# Side-chain choices in a minibinder against an IPT/TIG domain-containing protein

The target was an IPT/TIG domain-containing protein from Hyphomicrobiales, possibly a single domain of it, and the binder was a 75-residue minibinder.

Target sequence: MHISFSPMRRDNTLAISKSGDILTINGEAFDFSGLPDGATIPAGEVPCDWIVEPVERIGGDLRLTLILPHGADPSVDVAFPTPLINPPDGPLAIPFDPPPEPMPEVQDEEPADVDG

Starting binder sequence: GPDSWSIEYKKFSDNTRLVIIRAESGGRISTLIIVIEIKKALKGIGENRGNIKSIMGSDAEEVIEKLIKFFDKLQ

Predicted starting complex, target first:
């Protein structure tokens, strides 16, 4: 399986896992075991909004492209993502930016210095 | 068995068909996607009566068995 990523500004998140030709996307399983070698499915024919390029099987290898969601200011790893090539079964690591740490509210404590 | 399911069948071209099966079970949705490639030599007059097993090999046989089991549970 060869999974490419297309970065896109989105508020929702992506979680993926695989088991052979089954790709689970945000808890919904998509089984591509019925896609023969040399066949192509246009993205609009798969009922999954995360798949944005045709799904193909080339040389026995399943190839597809998923939206990689990001905020307004993506890191280099998210803006120029590396594809997953033959990843192991199970949860898949995807590039992401962690949520920004909550900034502590700056409380203006003007009387922090008491004459003492 | 599944709580609900649906099947969509589409003709992509003279030689290609798409079958999409979507099932919900226990709050989970699963989608099976099947592309059937029908060689011209297997076409009869009108709709192709081609052998799915010979078009899809071992994957076609597994798919047919899954569909039979799925339909049998819905009896």
């Amino acid at each position: 399986m060869h999974i490419s990523f297309s970065p896109m500004r989105r508020d929702n998140t992506l979680a993926i896992s695989k088991s052979g030709d089954i790709l689970t996307i945000n808890g919904e399983a998509f089984d591509f075991s019925g896609l023969p070698d040399g066949a192509t499915i246009p993205a609009g024919e798969v009922p999954c909004d995360w798949i944005v390029e045709p799904v193909e099987r080339i040389g026995g290898d399943l190839r597809l492209t998923l939206i990689l969601p990001h905020g307004a200011d993506p890191s280099v790893d998210v803006a120029f993502p590396t594809p997953l090539i033959n990843p192991p079964d199970g949860p898949l690591a995807i590039p992401f930016d962690p949520p920004p740490e909550p900034m502590p509210e700056v409380q203006d404590e003007e009387p922090a210095d008491v004459d003492g | 068995g599944p709580d609900s399911w649906s099947i969509e069948y589409k003709k992509f071209s003279d030689n290609t068909r798409l079958v999409i099966i979507r099932a919900e079970s226990g709050g989970r949705i699963s989608t099976l996607i099947i592309v059937i490639e029908i060689k011209k030599a297997l076409k009869g007059i009108g709709e192709n009566r081609g052998n799915i097993k010979s078009i899809m090999g071992s994957d076609a046989e597994e798919v047919i068995e899954k569909l039979i089991k799925f339909f049998d549970k819905l009896q």

The site ran from Gly27 to Pro47 of the target. It comprised a strand from Glu28 to Asp31, a loop from Phe32 to Pro36, a short strand ending at Ile41, and a stretch carrying Pro42, Glu45, Val46 and Pro47. Acidic side chains thus lay close to nonpolar ones.

The binder's third strand ran alongside the target, forming backbone hydrogen bonds with target Ala29, Asp31 and Gly34. Its first and second strands supplied further packing, along with salt bridges to target Glu45 and Glu28, respectively. All structures and binding effects described here were computed, and none was tested by experiment.

## 1. Candidate p.Thr31Val

The mutation p.Thr31Val decreased predicted affinity, so the starting design was retained. Binder Thr31, on the third strand, made backbone hydrogen bonds with target Ala29 and Asp31 and rested against Phe30 and Pro47. With valine, the model found no reliable arrangement of the complex. Valine has nearly the shape of threonine but carries a methyl in place of the hydroxyl, which suggests that the hydroxyl was useful, although the contacts did not show how.

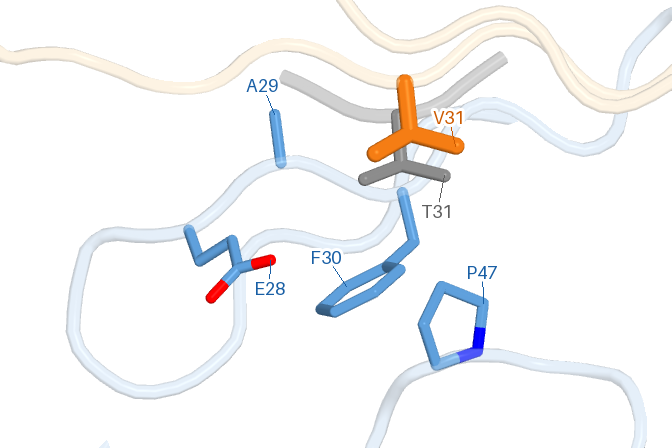
The p.Thr31Val variant is overlaid on the earlier design's pose, with the old side chain in gray, the new one in orange, and target Glu28, Ala29, Phe30 and Pro47 in blue. The close-ups each come from a single predicted structure, whose polar contacts are dashed; only those that persist from model to model count as bonds in the text.

## 2. Candidate p.Leu18Val

The p.Leu18Val candidate ranked worse than the starting design and was dropped. From the binder's second strand, Leu18 had leaned on target Glu45, whereas the variant could not be placed with confidence. Valine is shorter and branches closer to the backbone, so it may have lacked the reach to meet the target.

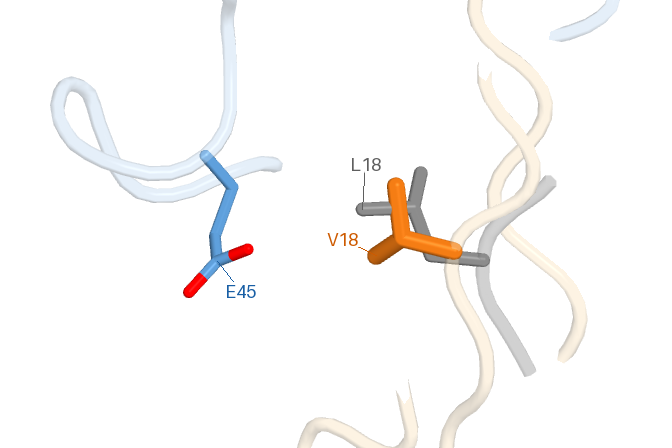
The p.Leu18Val mutation is shown beside target Glu45.

## 3. Candidate p.Thr31Leu

With p.Thr31Leu, the design was less likely to bind, by the model, and threonine stayed. Binder Thr31 had fitted against target Phe30 and Pro47 where the two backbones paired, and the leucine variant had no dependable docking geometry. Its extra bulk may have crowded that pairing. Since valine also lost, a preference for a small, polar residue is the simplest reading of both results.

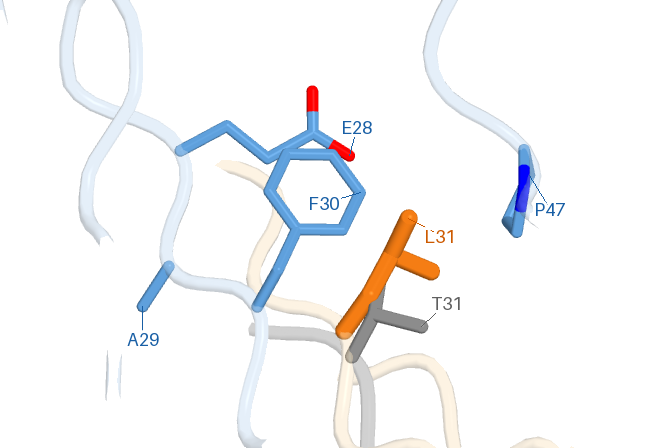
The p.Thr31Leu variant is laid onto the earlier pose near target Glu28, Ala29, Phe30 and Pro47.

## 4. Candidate p.Arg22Asp

The charge reversal p.Arg22Asp was expected to reduce affinity and was not kept. Binder Arg22, on the second strand, formed a salt bridge with target Glu28 and lay against target Pro47. The modelled position of the variant was uncertain. Aspartate probably replaced attraction to Glu28 with repulsion, and it lacks the long carbon chain that lets arginine pack against a proline ring.

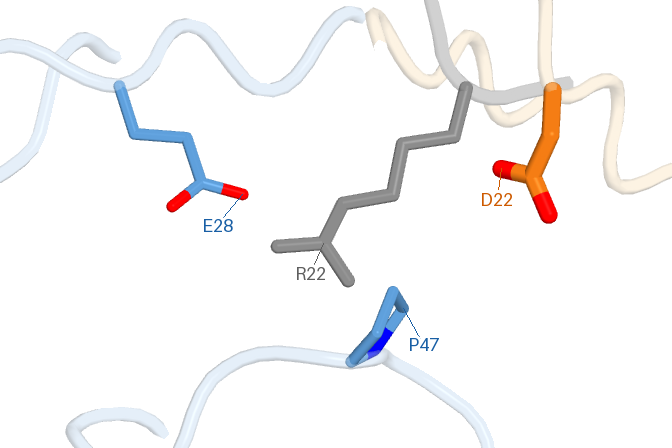
The p.Arg22Asp variant is superimposed on the earlier pose beside target Glu28 and Pro47.

## 5. Candidate p.Ile33Leu

Predicted affinity increased with p.Ile33Leu, and this candidate became the best design so far. Binder Ile33, on the third strand, had made a backbone hydrogen bond with target Asp31 and touched Phe32. Leucine preserved both interactions and also reached target Ile41 and Val46. Elsewhere, binder Leu18 gained contact with target Ile41, and binder Lys73 with target Ile22.

Leucine and isoleucine are isomers, so the difference lay in shape. Branching one carbon farther from the backbone apparently let leucine fill more of this nonpolar patch.

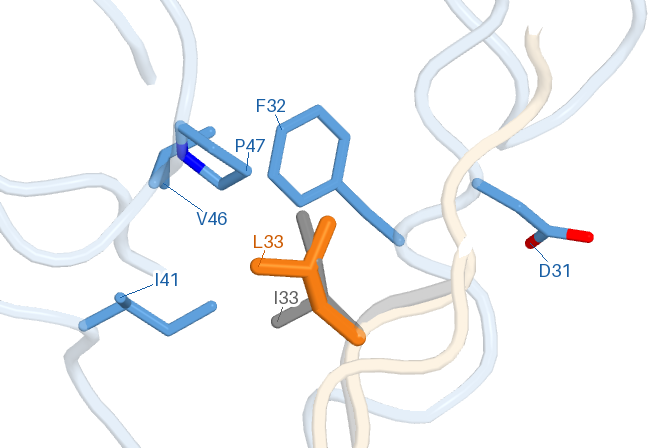
The p.Ile33Leu mutation appears among target Asp31, Phe32, Ile41, Val46 and Pro47.

## 6. Candidate p.Ile29Lys

Adding p.Ile29Lys gave a design that ranked better, and the mutation was carried forward with p.Ile33Leu. At this position on the binder's third strand, both residues lay against target Glu28 and made a backbone hydrogen bond with Ala29. A positive charge near Glu28 may have helped, although no salt bridge from the lysine was modelled.

More distant contacts also shifted, leaving the cause uncertain. Binder Val35 met target Ala39, and binder Asn51 gained a hydrogen bond to target Ser33. Meanwhile, binder Lys66 lost its contacts with target Ser33 and Gly34, and binder Lys73 left target Ile22.

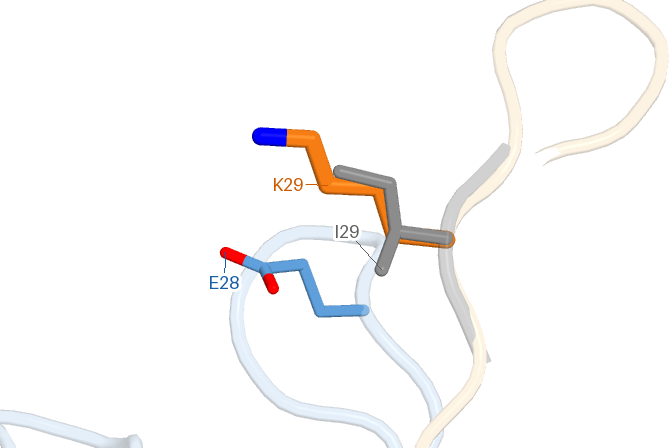
The p.Ile29Lys mutation is drawn next to target Glu28.

## 7. Candidate p.Leu33Asn

The mutation p.Leu33Asn sharply decreased predicted affinity and was discarded. Binder Leu33 had nestled among target Phe32, Ile41 and Val46, but asparagine yielded no trustworthy complex. The two residues are similar in size, so polarity was the likely problem. An amide buried among these side chains would give up its hydrogen bonds to water with little in return.

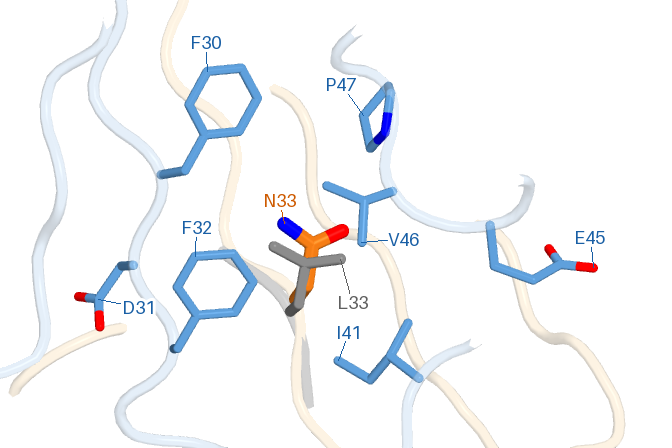
The p.Leu33Asn variant is overlaid on the earlier pose, with target residues including Phe32, Ile41 and Val46.

## 8. Candidate p.Ile34Glu

The p.Ile34Glu candidate ranked far worse than the best design so far, which remained in place. Binder Ile34, on the third strand, had covered target Gly34, and the model could not settle on a placement for the variant. Glycine exposes its backbone to a neighbouring side chain but offers no partner for a charge. Glutamate may also have been repelled by this acidic target, or supported the strand less well than isoleucine.

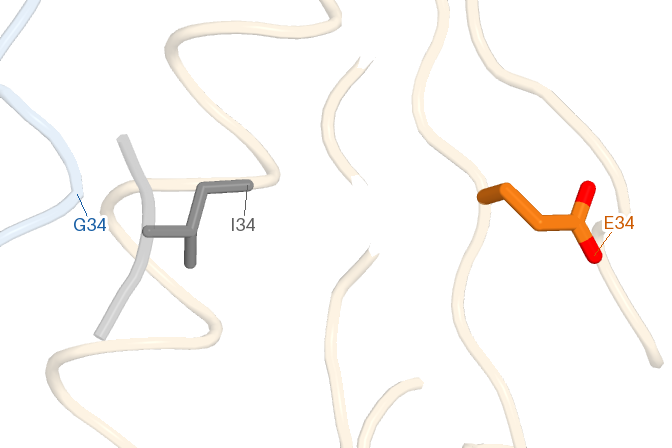
The p.Ile34Glu variant is laid onto the earlier pose beside target Gly34.

## 9. Candidate p.Leu18Lys

By the model, p.Leu18Lys made binding far less likely, so leucine was retained. Binder Leu18 by now touched both Ile41 and Glu45 of the target. Lysine could in principle pair with that glutamate, yet no reliable complex emerged. A charge beside Ile41 may have been too costly to bury. Together with the valine result, this suggested a need for both reach and nonpolar character.

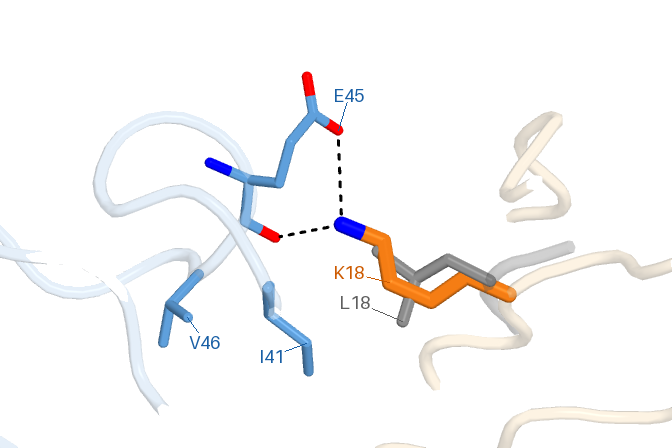
The p.Leu18Lys mutation is shown with target Ile41, Glu45 and Val46.

## 10. Candidate p.Phe12Trp

Predicted affinity decreased with p.Phe12Trp, and the candidate was set aside. Binder Phe12, on the first strand, rested on target Pro42 and Glu45. Tryptophan kept those contacts and extended to target Thr40 and Ile41, while the hydrogen bond from binder Asn51 to target Ser33 disappeared. The larger ring may have gained local contact at the expense of how the rest of the binder sat.

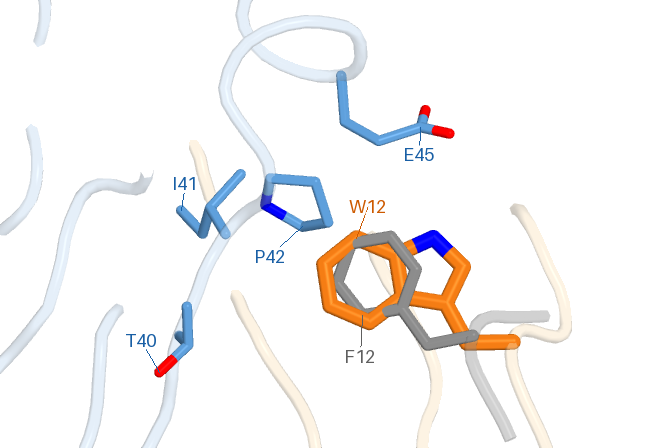
The p.Phe12Trp mutation appears beside target Thr40, Ile41, Pro42 and Glu45.

## 11. Candidate p.Asn48Gln

The mutation p.Asn48Gln was expected to reduce affinity greatly and was not adopted. In the best design so far, Asn48 on the binder's first helix formed a hydrogen bond with target Ser33. The variant's position on the target was unresolved. Glutamine carries the same amide one methylene farther out, which may have spoiled the geometry, though that bond alone hardly explains so large an effect.

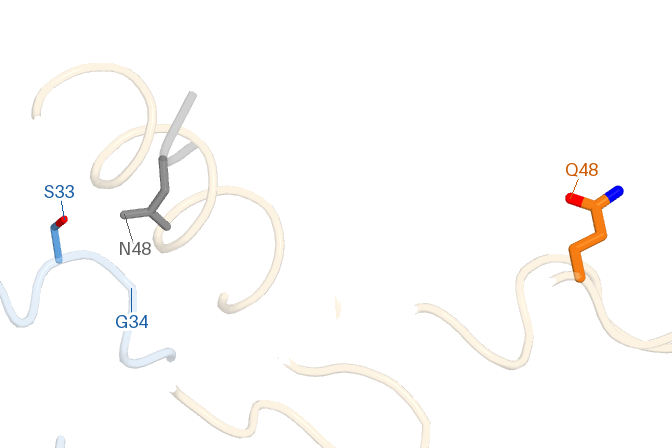
The p.Asn48Gln variant is superimposed on the earlier pose near target Ser33 and Gly34.

## 12. Candidate p.Lys10Leu

With p.Lys10Leu, the design ranked far worse, and lysine stayed. Binder Lys10, on the first strand, had formed a salt bridge with target Glu45, and the variant could not be docked convincingly. Leucine has no charge with which to replace that interaction. As with binder Arg22, the result suggested that a positive partner for a target glutamate mattered.

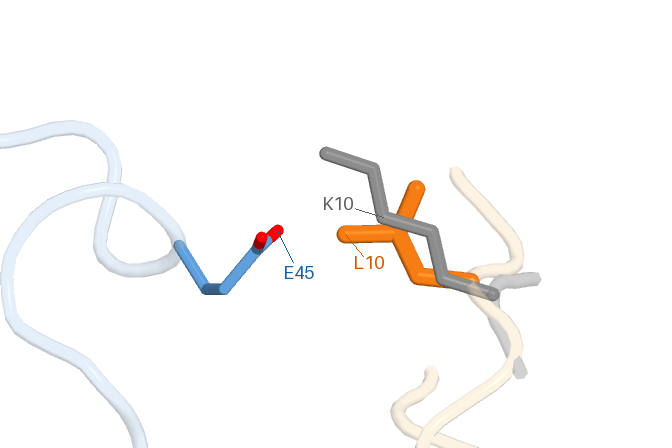
The p.Lys10Leu mutation is drawn with target Glu45.

## 13. Candidate p.Lys29Leu

The p.Lys29Leu candidate was less likely to bind, by the model, and was dropped. Like lysine, leucine lay against target Glu28 and kept the backbone hydrogen bond with target Ala29. Binder Lys66 regained contact with target Gly34, while binder Asn51 lost its hydrogen bond to target Ser33. Both isoleucine and leucine had now ranked below lysine, consistent with a benefit from positive charge here, from the accompanying Asn51 bond, or from both.

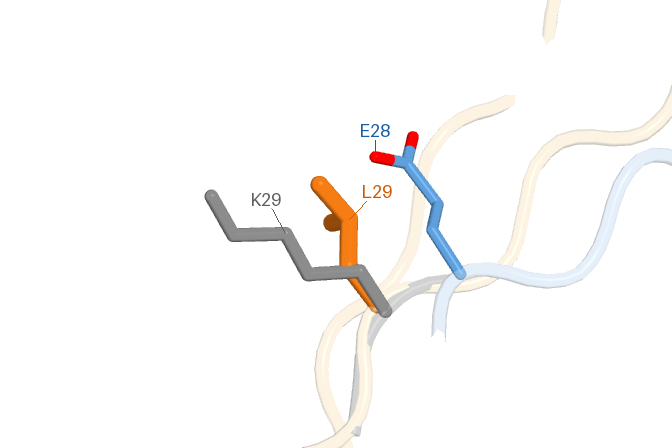
The p.Lys29Leu mutation is shown next to target Glu28.

## 14. Candidate p.Phe12Leu

Predicted affinity increased greatly with p.Phe12Leu, which joined p.Ile33Leu and p.Ile29Lys in the best design so far. Whereas binder Phe12 had pressed against target Pro42 and Glu45, leucine only grazed those residues and Thr40. Binder Lys10 gained packing against target Glu45, and binder Val35 lost contact with target Ala39.

Across position 12, leucine ranked above phenylalanine, and phenylalanine above tryptophan. One plausible inference is that an aromatic ring crowded this part of the site, and that removing it let Lys10 settle more closely against its partner.

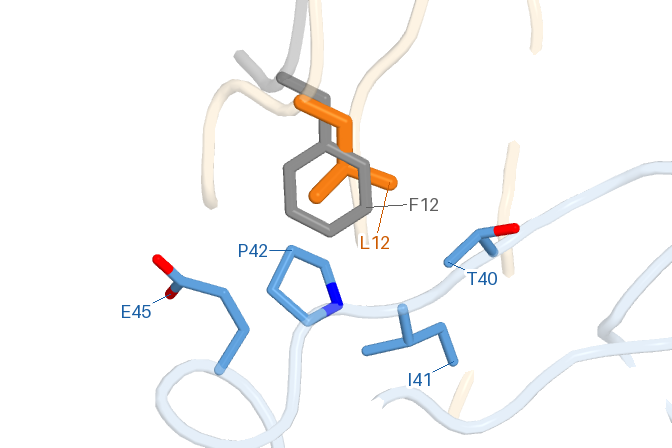
The p.Phe12Leu mutation appears near target Thr40, Ile41, Pro42 and Glu45.

## 15. Candidate p.Tyr9Phe

The mutation p.Tyr9Phe left predicted affinity essentially unchanged and was not carried forward. Neither residue at this position on the binder's first strand made lasting contact with the target. The tyrosine hydroxyl therefore seemed to contribute little to the modelled interface.

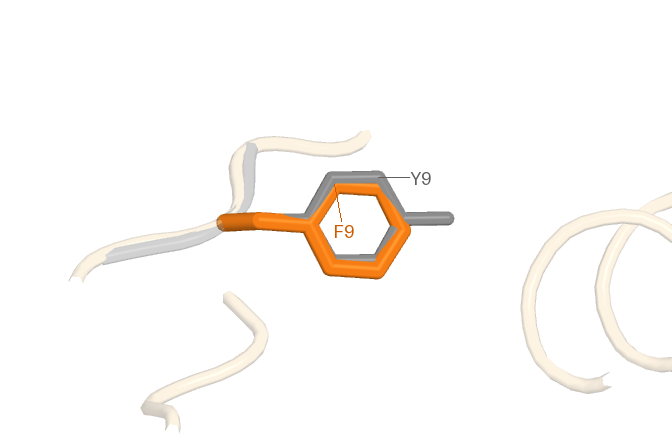
The p.Tyr9Phe mutation is shown with no target residue close enough to draw.

## 16. Candidate p.Val35Tyr

The p.Val35Tyr candidate ranked far worse and was rejected. Binder Val35, on the third strand, made a backbone hydrogen bond with target Gly34 and tucked against target Leu35, Pro36 and Ile41. With tyrosine, the model gave no clear binding arrangement. The ring was probably too large for this space and may have forced the backbones apart.

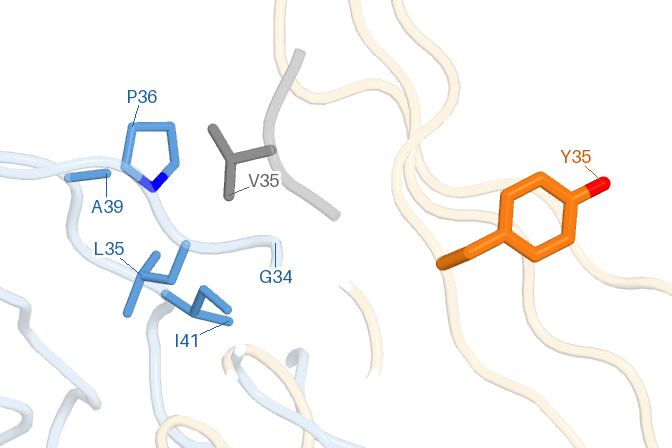
The p.Val35Tyr variant is overlaid on the earlier pose among target Gly34, Leu35, Pro36, Ala39 and Ile41.

## 17. Candidate p.Asn51His

With p.Asn51His, the design ranked about the same, so asparagine was kept. Binder Asn51, on the first helix, formed a hydrogen bond with target Ser33. Histidine preserved that bond and added packing against the same serine. Either polar side chain apparently served, and the added contact brought no clear predicted benefit.

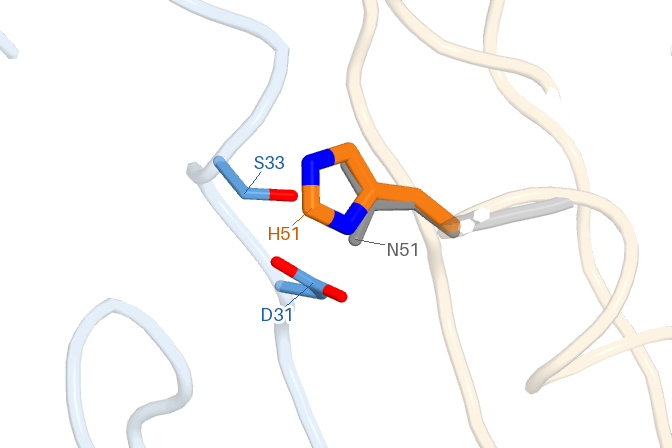
The p.Asn51His mutation is drawn beside target Asp31 and Ser33.

## The best design and what the predictions favored

The best design overall came from candidate 14 and carried p.Phe12Leu, p.Ile29Lys and p.Ile33Leu. It ranked far better than the start, and its interface was predicted with confidence.

Final binder sequence: GPDSWSIEYKKLSDNTRLVIIRAESGGRKSTLLIVIEIKKALKGIGENRGNIKSIMGSDAEEVIEKLIKFFDKLQ

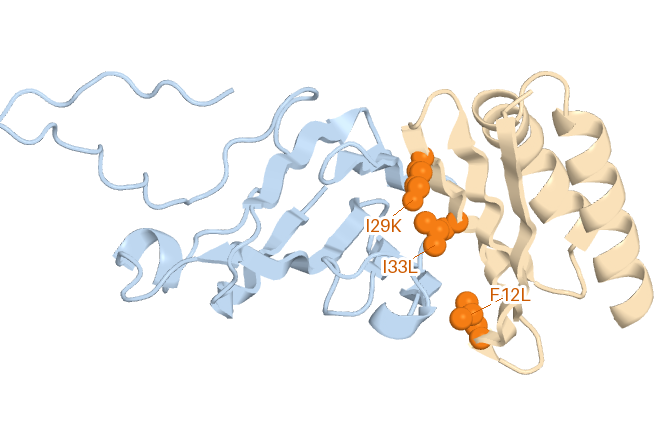
The whole final complex is shown with the target in pale blue, the binder in pale orange, and the side chains that differ from the start as orange spheres.

The predictions favored a binder strand that paired with the target backbone through binder positions 29, 31, 33 and 35. Along it, they preferred a small, polar threonine at 31, leucine at 33 to reach target Phe32, Ile41 and Val46, a nonpolar isoleucine at 34, and a compact valine at 35. On the neighbouring strand, binder Leu18 extended the nonpolar surface, as did Ile20, which touched target Pro47 but was never varied.

Around this core, the model favored positive side chains facing the target's glutamates, with binder Lys10 at target Glu45 and binder Arg22 and Lys29 at target Glu28. It preferred leucine to an aromatic ring at binder position 12. Near target Ser33, it accepted asparagine or histidine at binder position 51 but strongly preferred asparagine to glutamine at 48.

By these predictions, the binder changes to avoid were polar or charged residues at 18, 33 and 34, a shorter side chain at 18, nonpolar replacements at 31, large rings at 12 and 35, and loss of positive charge at 10, 22 or 29.